# Side-chain replacements in a minibinder against 2,4-dihydroxyhept-2-ene-1,7-dioic acid aldolase

The target was 2,4-dihydroxyhept-2-ene-1,7-dioic acid aldolase from Paracoccus.

Target sequence: MARPFAGGSGMRLSAHLPTTRPVPIMTTAARHFAHKVAVEQDEGSARIAFPGGTGVMTADAAGLALMIEAESAEAAERVRQVFEGHLLRFAHRESPKPLVWTEIQPAPPL

Starting minibinder: RFRRYYYRGRLSERLSDEEFRRIFEREELRDQERFLREFFRENGGVSDEELRELLREEYEWWRNLFQ

Folding the sequences together gives this model.
């Protein structure tokens, strides 16, 4: 009867930051976040363990693919503010526009 | 100095507003100011007013996460 605690209002969001410098921006952001929270990274991706949710950035041919998975919509919004805010700040030389976040379905249980 | 409370997912590790403010002002404010001035130096610099707003954003972002 024990089921995973899925959270009745959990939320998953995705966005994309267009940039010609995805790895340098990702590395700068990951290093900054690591002073405050746990970060796991490799050469092409980083996962940030924010309070209340997880941020993921993945380098691709057009920039950084971003995902947020959080325990509630309110937690997702707090994570989005800090995550997007820093990424736009670090990408400021390219004058990035505010990101467009799309809610996506939670991963189905296996 | 921030607690990594996310690994427990519990409010028992969060900081009060007063504790967070003291830690940020004592331990992070100067480091963040220096980082932001250096980061923007190659891009026309940053005014004192702009810097104050950037530091306010940094404070509020983390305060909201660690409450």
């Amino acid at each position: 009867m024990a089921r995973p605690f899925a959270g009745g209002s959990g939320m998953r969001l995705s966005a994309h930051l267009p940039t010609t410098r995805p790895v340098p921006i990702m590395t700068t952001a990951a290093r900054h976040f690591a002073h405050k929270v746990a970060v796991e990274q490799d050469e092409g991706s980083a996962r940030i363990a924010f309070p209340g949710g997880t941020g993921v950035m993945t380098a691709d041919a057009a920039g950084l693919a971003l995902m947020i998975e959080a325990e509630s919509a309110e937690a997702a919004e707090r994570v989005r503010q800090v995550f997007e805010g820093h990424l736009l700040r670090f990408a400021h030389r390219e004058s990035p526009k505010p990101l467009v976040w799309t809610e996506i379905q939670p991963a189905p249980p296996l | 100095r921030f607690r990594r409370y996310y690994y427990r997912g519990r409010l028992s590790e969060r900081l009060s507003d007063e504790e967070f403010r003291r830690i940020f002002e004592r331990e992070e404010l100067r480091d963040q100011e220096r980082f932001l001035r250096e980061f923007f130096r190659e891009n026309g610099g940053v005014s004192d007013e702009e810097l104050r707003e950037l530091l306010r954003e940094e404070y509020e972002w983390w305060r909201n996460l660690f409450q």

Nothing was measured in the laboratory, and all structures and effects on binding described here were computed.

## Round 1: Y6P

Binding to the target under Y6P was predicted to improve. Tyr6, in a binder loop, had only grazed the target's Pro51, and the proline made no lasting contact. Elsewhere, the binder's Tyr7 came to rest against target Lys36, while its Phe39 lost contact with target His92. Proline restricts the backbone, so the benefit may have come from shaping the loop and positioning its neighbour. This design became the current lead.

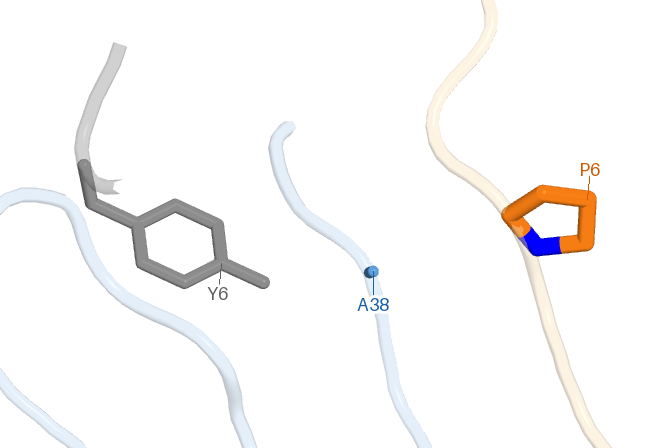
Y6P near target Ala38, with the old binder laid onto the new pose, the old side chain in gray, the new one in orange and target residues in blue. Here and below, any dashes link polar atoms that lie close in one sampled model; the discussion ignores those that don't recur across predictions.

## Round 2: L54I

The predicted affinity class for L54I was unaltered. Leu54, in the binder's second helix, had lain against target Arg89, which the differently branched isoleucine scarcely reached. The binder's Glu28 also lost its packing and salt bridge with target Lys36, and its Trp61 drew away from target Gln81. These losses carried no evident cost, and the current lead kept leucine.

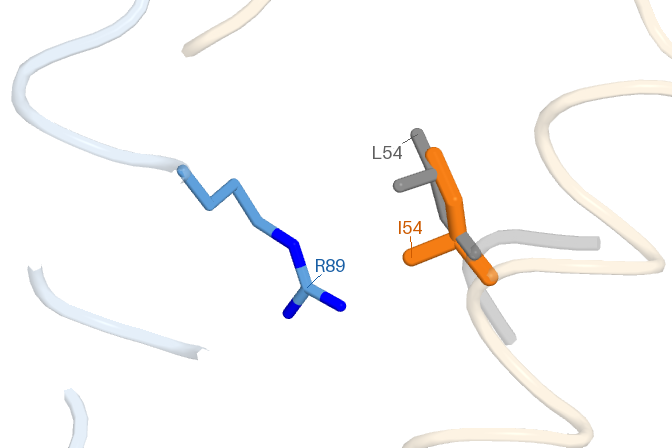
Replacement L54I beside target Arg89.

## Round 3: R3Y

According to the model, R3Y likely left complex formation unaffected. Arg3, in the binder's strand, had formed a main-chain hydrogen bond with target Gln41 while lying near the like-charged target Arg31. Tyrosine kept the bond and removed the charge, although the binder's Trp61 lost contact with target Gln81. Relieving the possible repulsion brought no net gain, and the replacement was not retained.

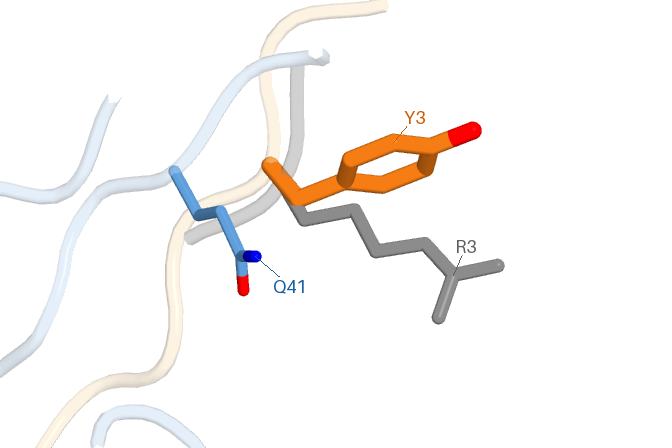
Replacement R3Y beside target Gln41.

## Round 4: R4Q

Predicted binding under R4Q was preserved. Arg4, in the same binder strand, had formed a salt bridge with target Glu40, whereas the neutral glutamine only brushed target Val39 and Glu40. The binder's Phe39 regained contact with target His92. Either this offset the loss or the ion pair had contributed little. The current lead was unchanged.

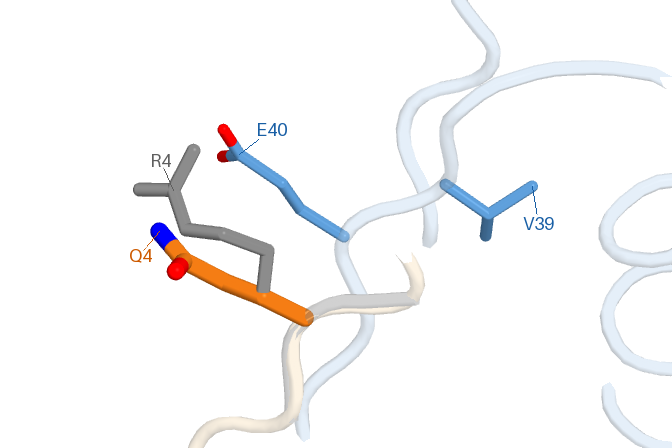
Replacement R4Q near target Val39 and Glu40.

## Round 5: R4T

For R4T, the computed affinity class stayed the same. Threonine, whose branched side chain suits strands, also gave up the salt bridge to target Glu40 and made only glancing contact with that residue and target Val39. No compensating contact appeared this time, which suggested that the bridge was dispensable. Arg4 stayed in the binder.

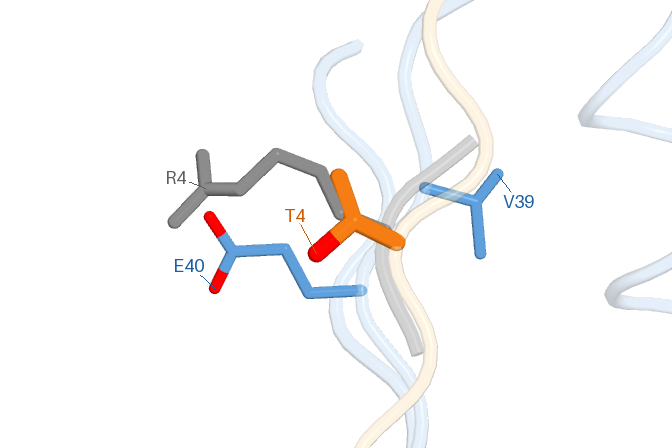
Replacement R4T near target Val39 and Glu40.

## Round 6: F66L

F66L likely disfavored complex formation, as modelled. Phe66, at the end of the binder's second helix, had rested on target Pro51, and leucine did so too. Elsewhere, the binder's Tyr7 left target His35 and Lys36 for Ala38, and its Glu28 lost packing against target Lys36. The binder's Arg1 gained contact with target Glu43, and its Tyr5 a hydrogen bond to target Gln41.

An aromatic face may fit a proline ring better than leucine does, but the contacts did not establish whether this or the distant shifts caused the decline. Phenylalanine was kept.

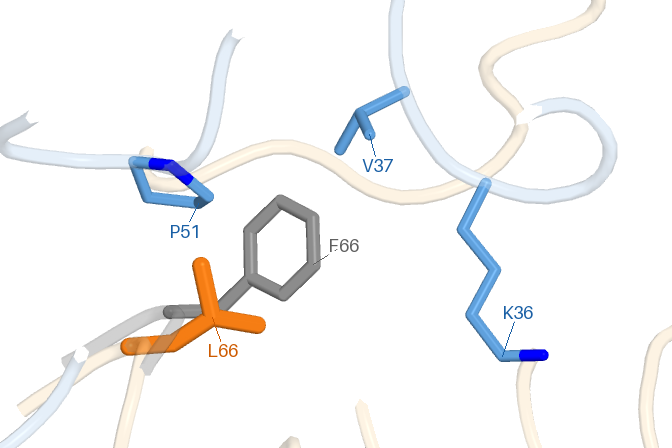
Replacement F66L with target Lys36, Val37 and Pro51.

## Round 7: Q32E

Binding under Q32E was computed to be stronger. Gln32, in the binder's first helix, had only skirted the target's His32 and Lys36. Glutamate settled against that histidine, hydrogen-bonded to it and formed a salt bridge with the lysine. Because the two side chains are nearly the same size, the gain probably came from placing a negative charge in a basic patch. The replacement joined Y6P in the current lead.

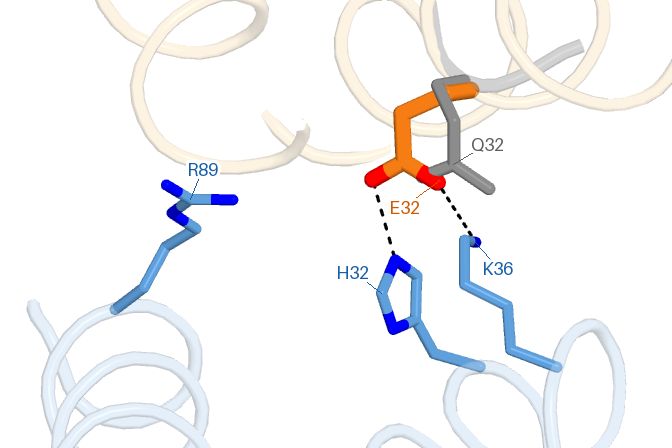
Replacement Q32E with target His32, Lys36 and Arg89.

## Round 8: L36Y

The affinity class predicted for L36Y was improved. Leu36, one turn further along the binder's first helix, had hardly reached target Arg89. Tyrosine hydrogen-bonded to that arginine and lay against both it and target Phe90. The binder's Leu54 also gained packing against Arg89, while its Trp62 lost contact with target Val37. A longer, aromatic side chain with a polar tip plausibly suited this mixed charged and nonpolar surface, and it was carried into the current lead.

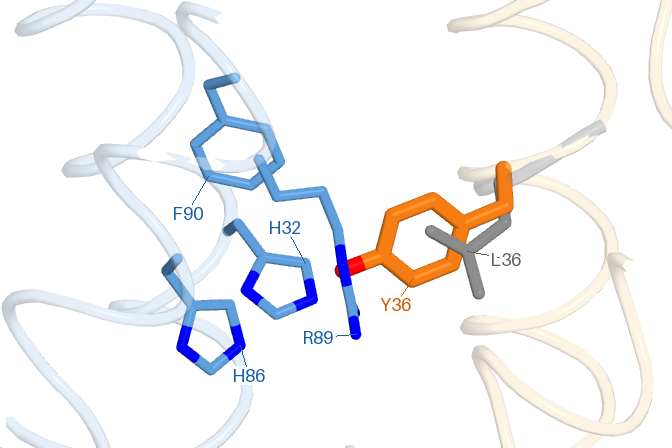
Replacement L36Y with target His32, His86, Arg89 and Phe90.

## Round 9: E42A

In the model, E42A likely had no bearing on complex formation. Glu42, in the loop after the binder's first helix, had made only marginal contact with target Arg93, as did alanine. The opposite charges had not formed a salt bridge, so there was apparently little to lose. The replacement was set aside.

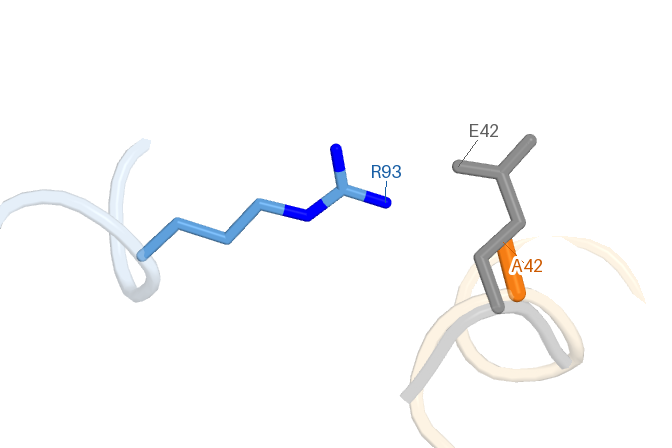
Replacement E42A near target Arg93.

## Round 10: R3Y

Binding under R3Y, now made on a lead containing Q32E and L36Y, was again predicted to be preserved. Arginine and tyrosine at this binder strand position made the same main-chain hydrogen bond with target Gln41, an interaction that needs no particular side chain. Arginine was retained.

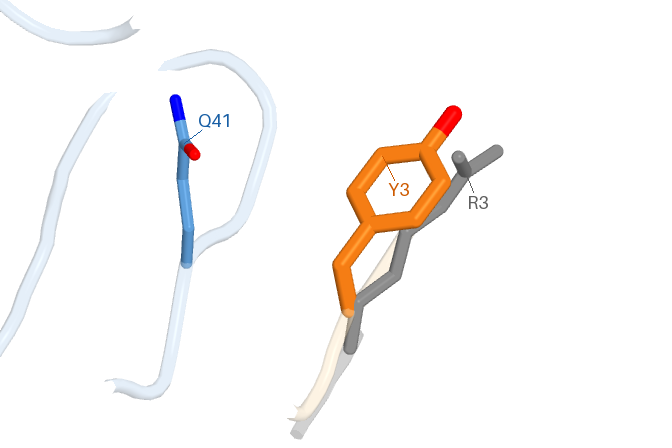
Replacement R3Y with target Gln41.

## Round 11: F24W

The modelled affinity class did not change with F24W. Phe24, in the binder's first helix, had leaned against target Lys36, and tryptophan did likewise. Either ring can cover the aliphatic part of a lysine, and the larger one found no additional partner. The current lead kept phenylalanine.

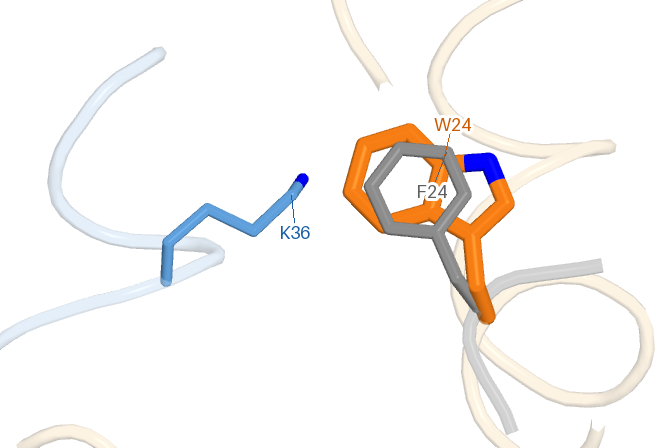
Replacement F24W beside target Lys36.

## Round 12: E57K

E57K was predicted to leave complex formation essentially unaffected. Glu57, in the binder's second helix, had formed a salt bridge with target Arg89, with which lysine kept only slight contact. The binder's Tyr5 gained packing against target Ala30 and Arg31 and a hydrogen bond to target Gln41, while its Tyr7 left target His35. The charge reversal may have been tolerated because of those gains, or because the binder's Glu58 was also placed to pair with Arg89. It was not adopted.

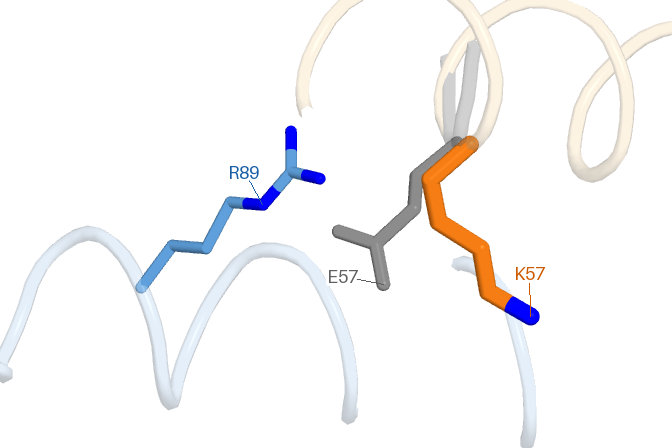
Replacement E57K near target Arg89.

## Round 13: R3L

Computed binding to the target was maintained under R3L. Leucine preserved the main-chain hydrogen bond from the binder's strand to target Gln41. Basic, aromatic and aliphatic residues had now performed alike here, consistent with a position that acted through its backbone. The current lead was unchanged.

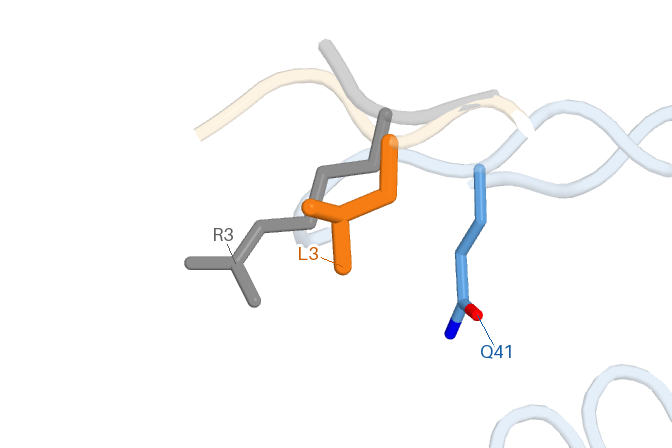
Replacement R3L beside target Gln41.

## Round 14: R4Y

R4Y fell in the same predicted affinity class as the current lead. By this stage the binder's Arg4 was only weakly in contact with target Val39 and Glu40, whereas tyrosine lay against target Ala38 and Glu40. Together with the glutamine and threonine results, this suggested that neither charge nor added packing mattered much at this strand position. Tyrosine was not carried forward.

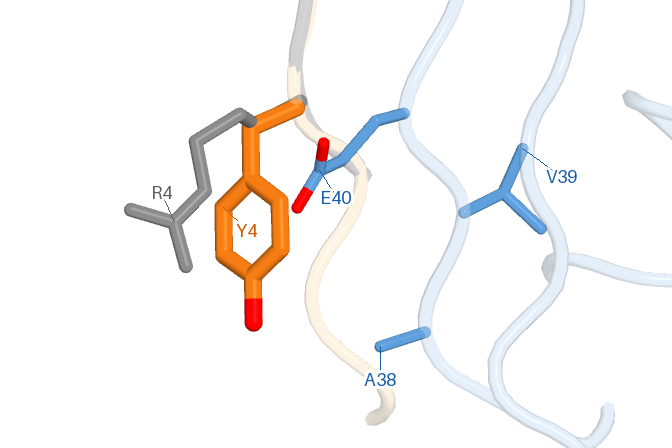
Replacement R4Y with target Ala38, Val39 and Glu40.

## Round 15: R1Y

By prediction, R1Y likely neither favored nor disfavored complex formation. Arg1, at the binder's amino terminus, had made a hydrogen bond involving the backbone with target Glu43, and tyrosine exchanged this for packing against the same residue. Chain ends are often mobile, which may have limited the value of either interaction. Arginine remained.

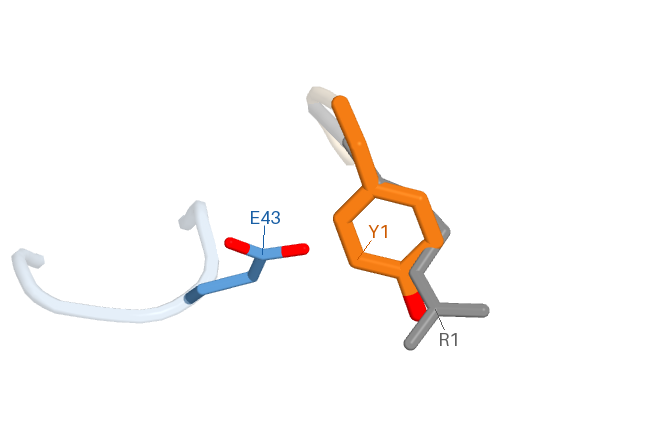
Replacement R1Y beside target Glu43.

## Round 16: F40M

Binding to the target under F40M was predicted to be impaired. Phe40, late in the binder's first helix, had sat against target His92, but methionine held no persistent contact with the target. The binder's Tyr7 picked up target Ala38 without making up the deficit. A flat, rigid ring probably supported the histidine in a way that the flexible methionine could not, and the current lead kept Phe40.

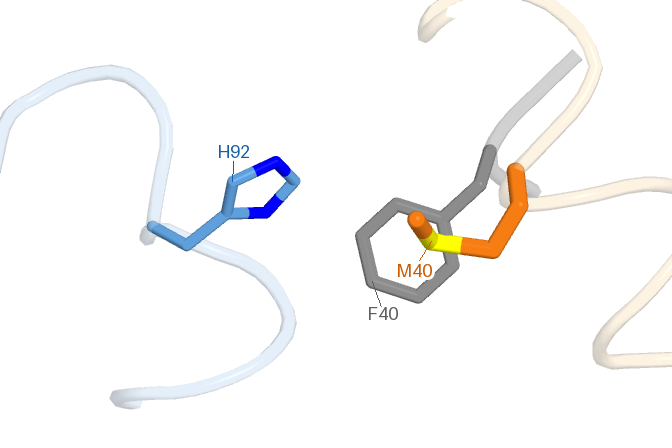
Replacement F40M near target His92.

## Round 17: F2Y

The expected affinity class for F2Y was unaltered. Phe2, just before the binder's strand, had rested against target Glu40, and tyrosine kept that contact while adding a hydrogen bond to it. The new bond may merely have replaced bonds to water. The replacement was not retained.

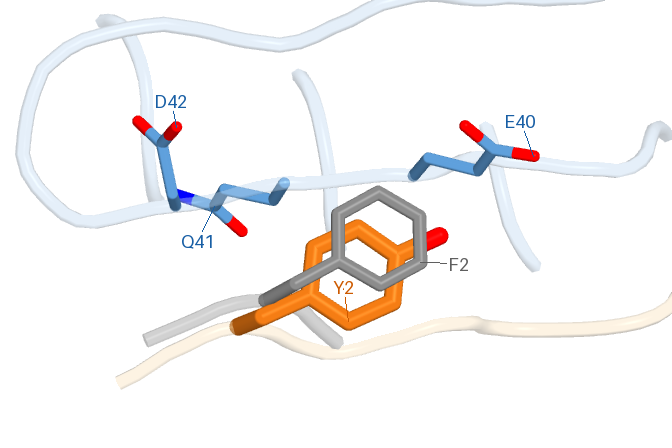
Replacement F2Y with target Glu40, Gln41 and Asp42.

## The final design

The best design was the one reached in round 8, carrying Y6P, Q32E and L36Y. Its predicted binding was far better than that of the starting design, and its interface was modelled with confidence.

Final minibinder: RFRRYPYRGRLSERLSDEEFRRIFEREELRDEERFYREFFRENGGVSDEELRELLREEYEWWRNLFQ

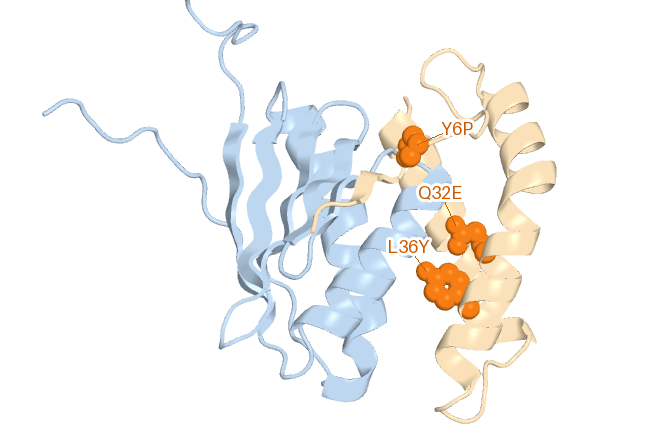
The whole final complex, with the target in pale blue, the binder in pale orange and the side chains that differ from the start as orange spheres.

## What the predictions favored against this target

The modelled interface rested largely on the binder's two helices. In the first, the predictions favored an acid at position 32, facing target His32 and Lys36, and tyrosine at position 36, combining a hydrogen bond to target Arg89 with packing against target Phe90. Outside the helices they favored proline at binder position 6, possibly for its effect on the backbone.

Other residues made extensive contacts but were never replaced, so their importance could only be inferred. The binder's bulky, hydrophobic Trp61, Trp62 and Leu65 together covered target Phe33, Phe50, Val79, Val82 and His86, and its Phe35 and Phe39 lay against target Thr28 and Phe90. Its acidic Glu58 engaged target His32, His86 and Arg89.

The replacements to avoid were those that removed the aromatic ring at binder position 40, opposite target His92, or position 66, opposite target Pro51, although only one alternative was tried at each. Little was gained or lost by the changes at binder positions 1 to 4, 24, 42, 54 and 57, even when a salt bridge disappeared or a hydrogen bond was added. Overall, the predictions favored keeping the aromatic contacts and giving the target's helical Lys36 and Arg89 well-placed acidic or hydrogen-bonding partners from the binder's first helix.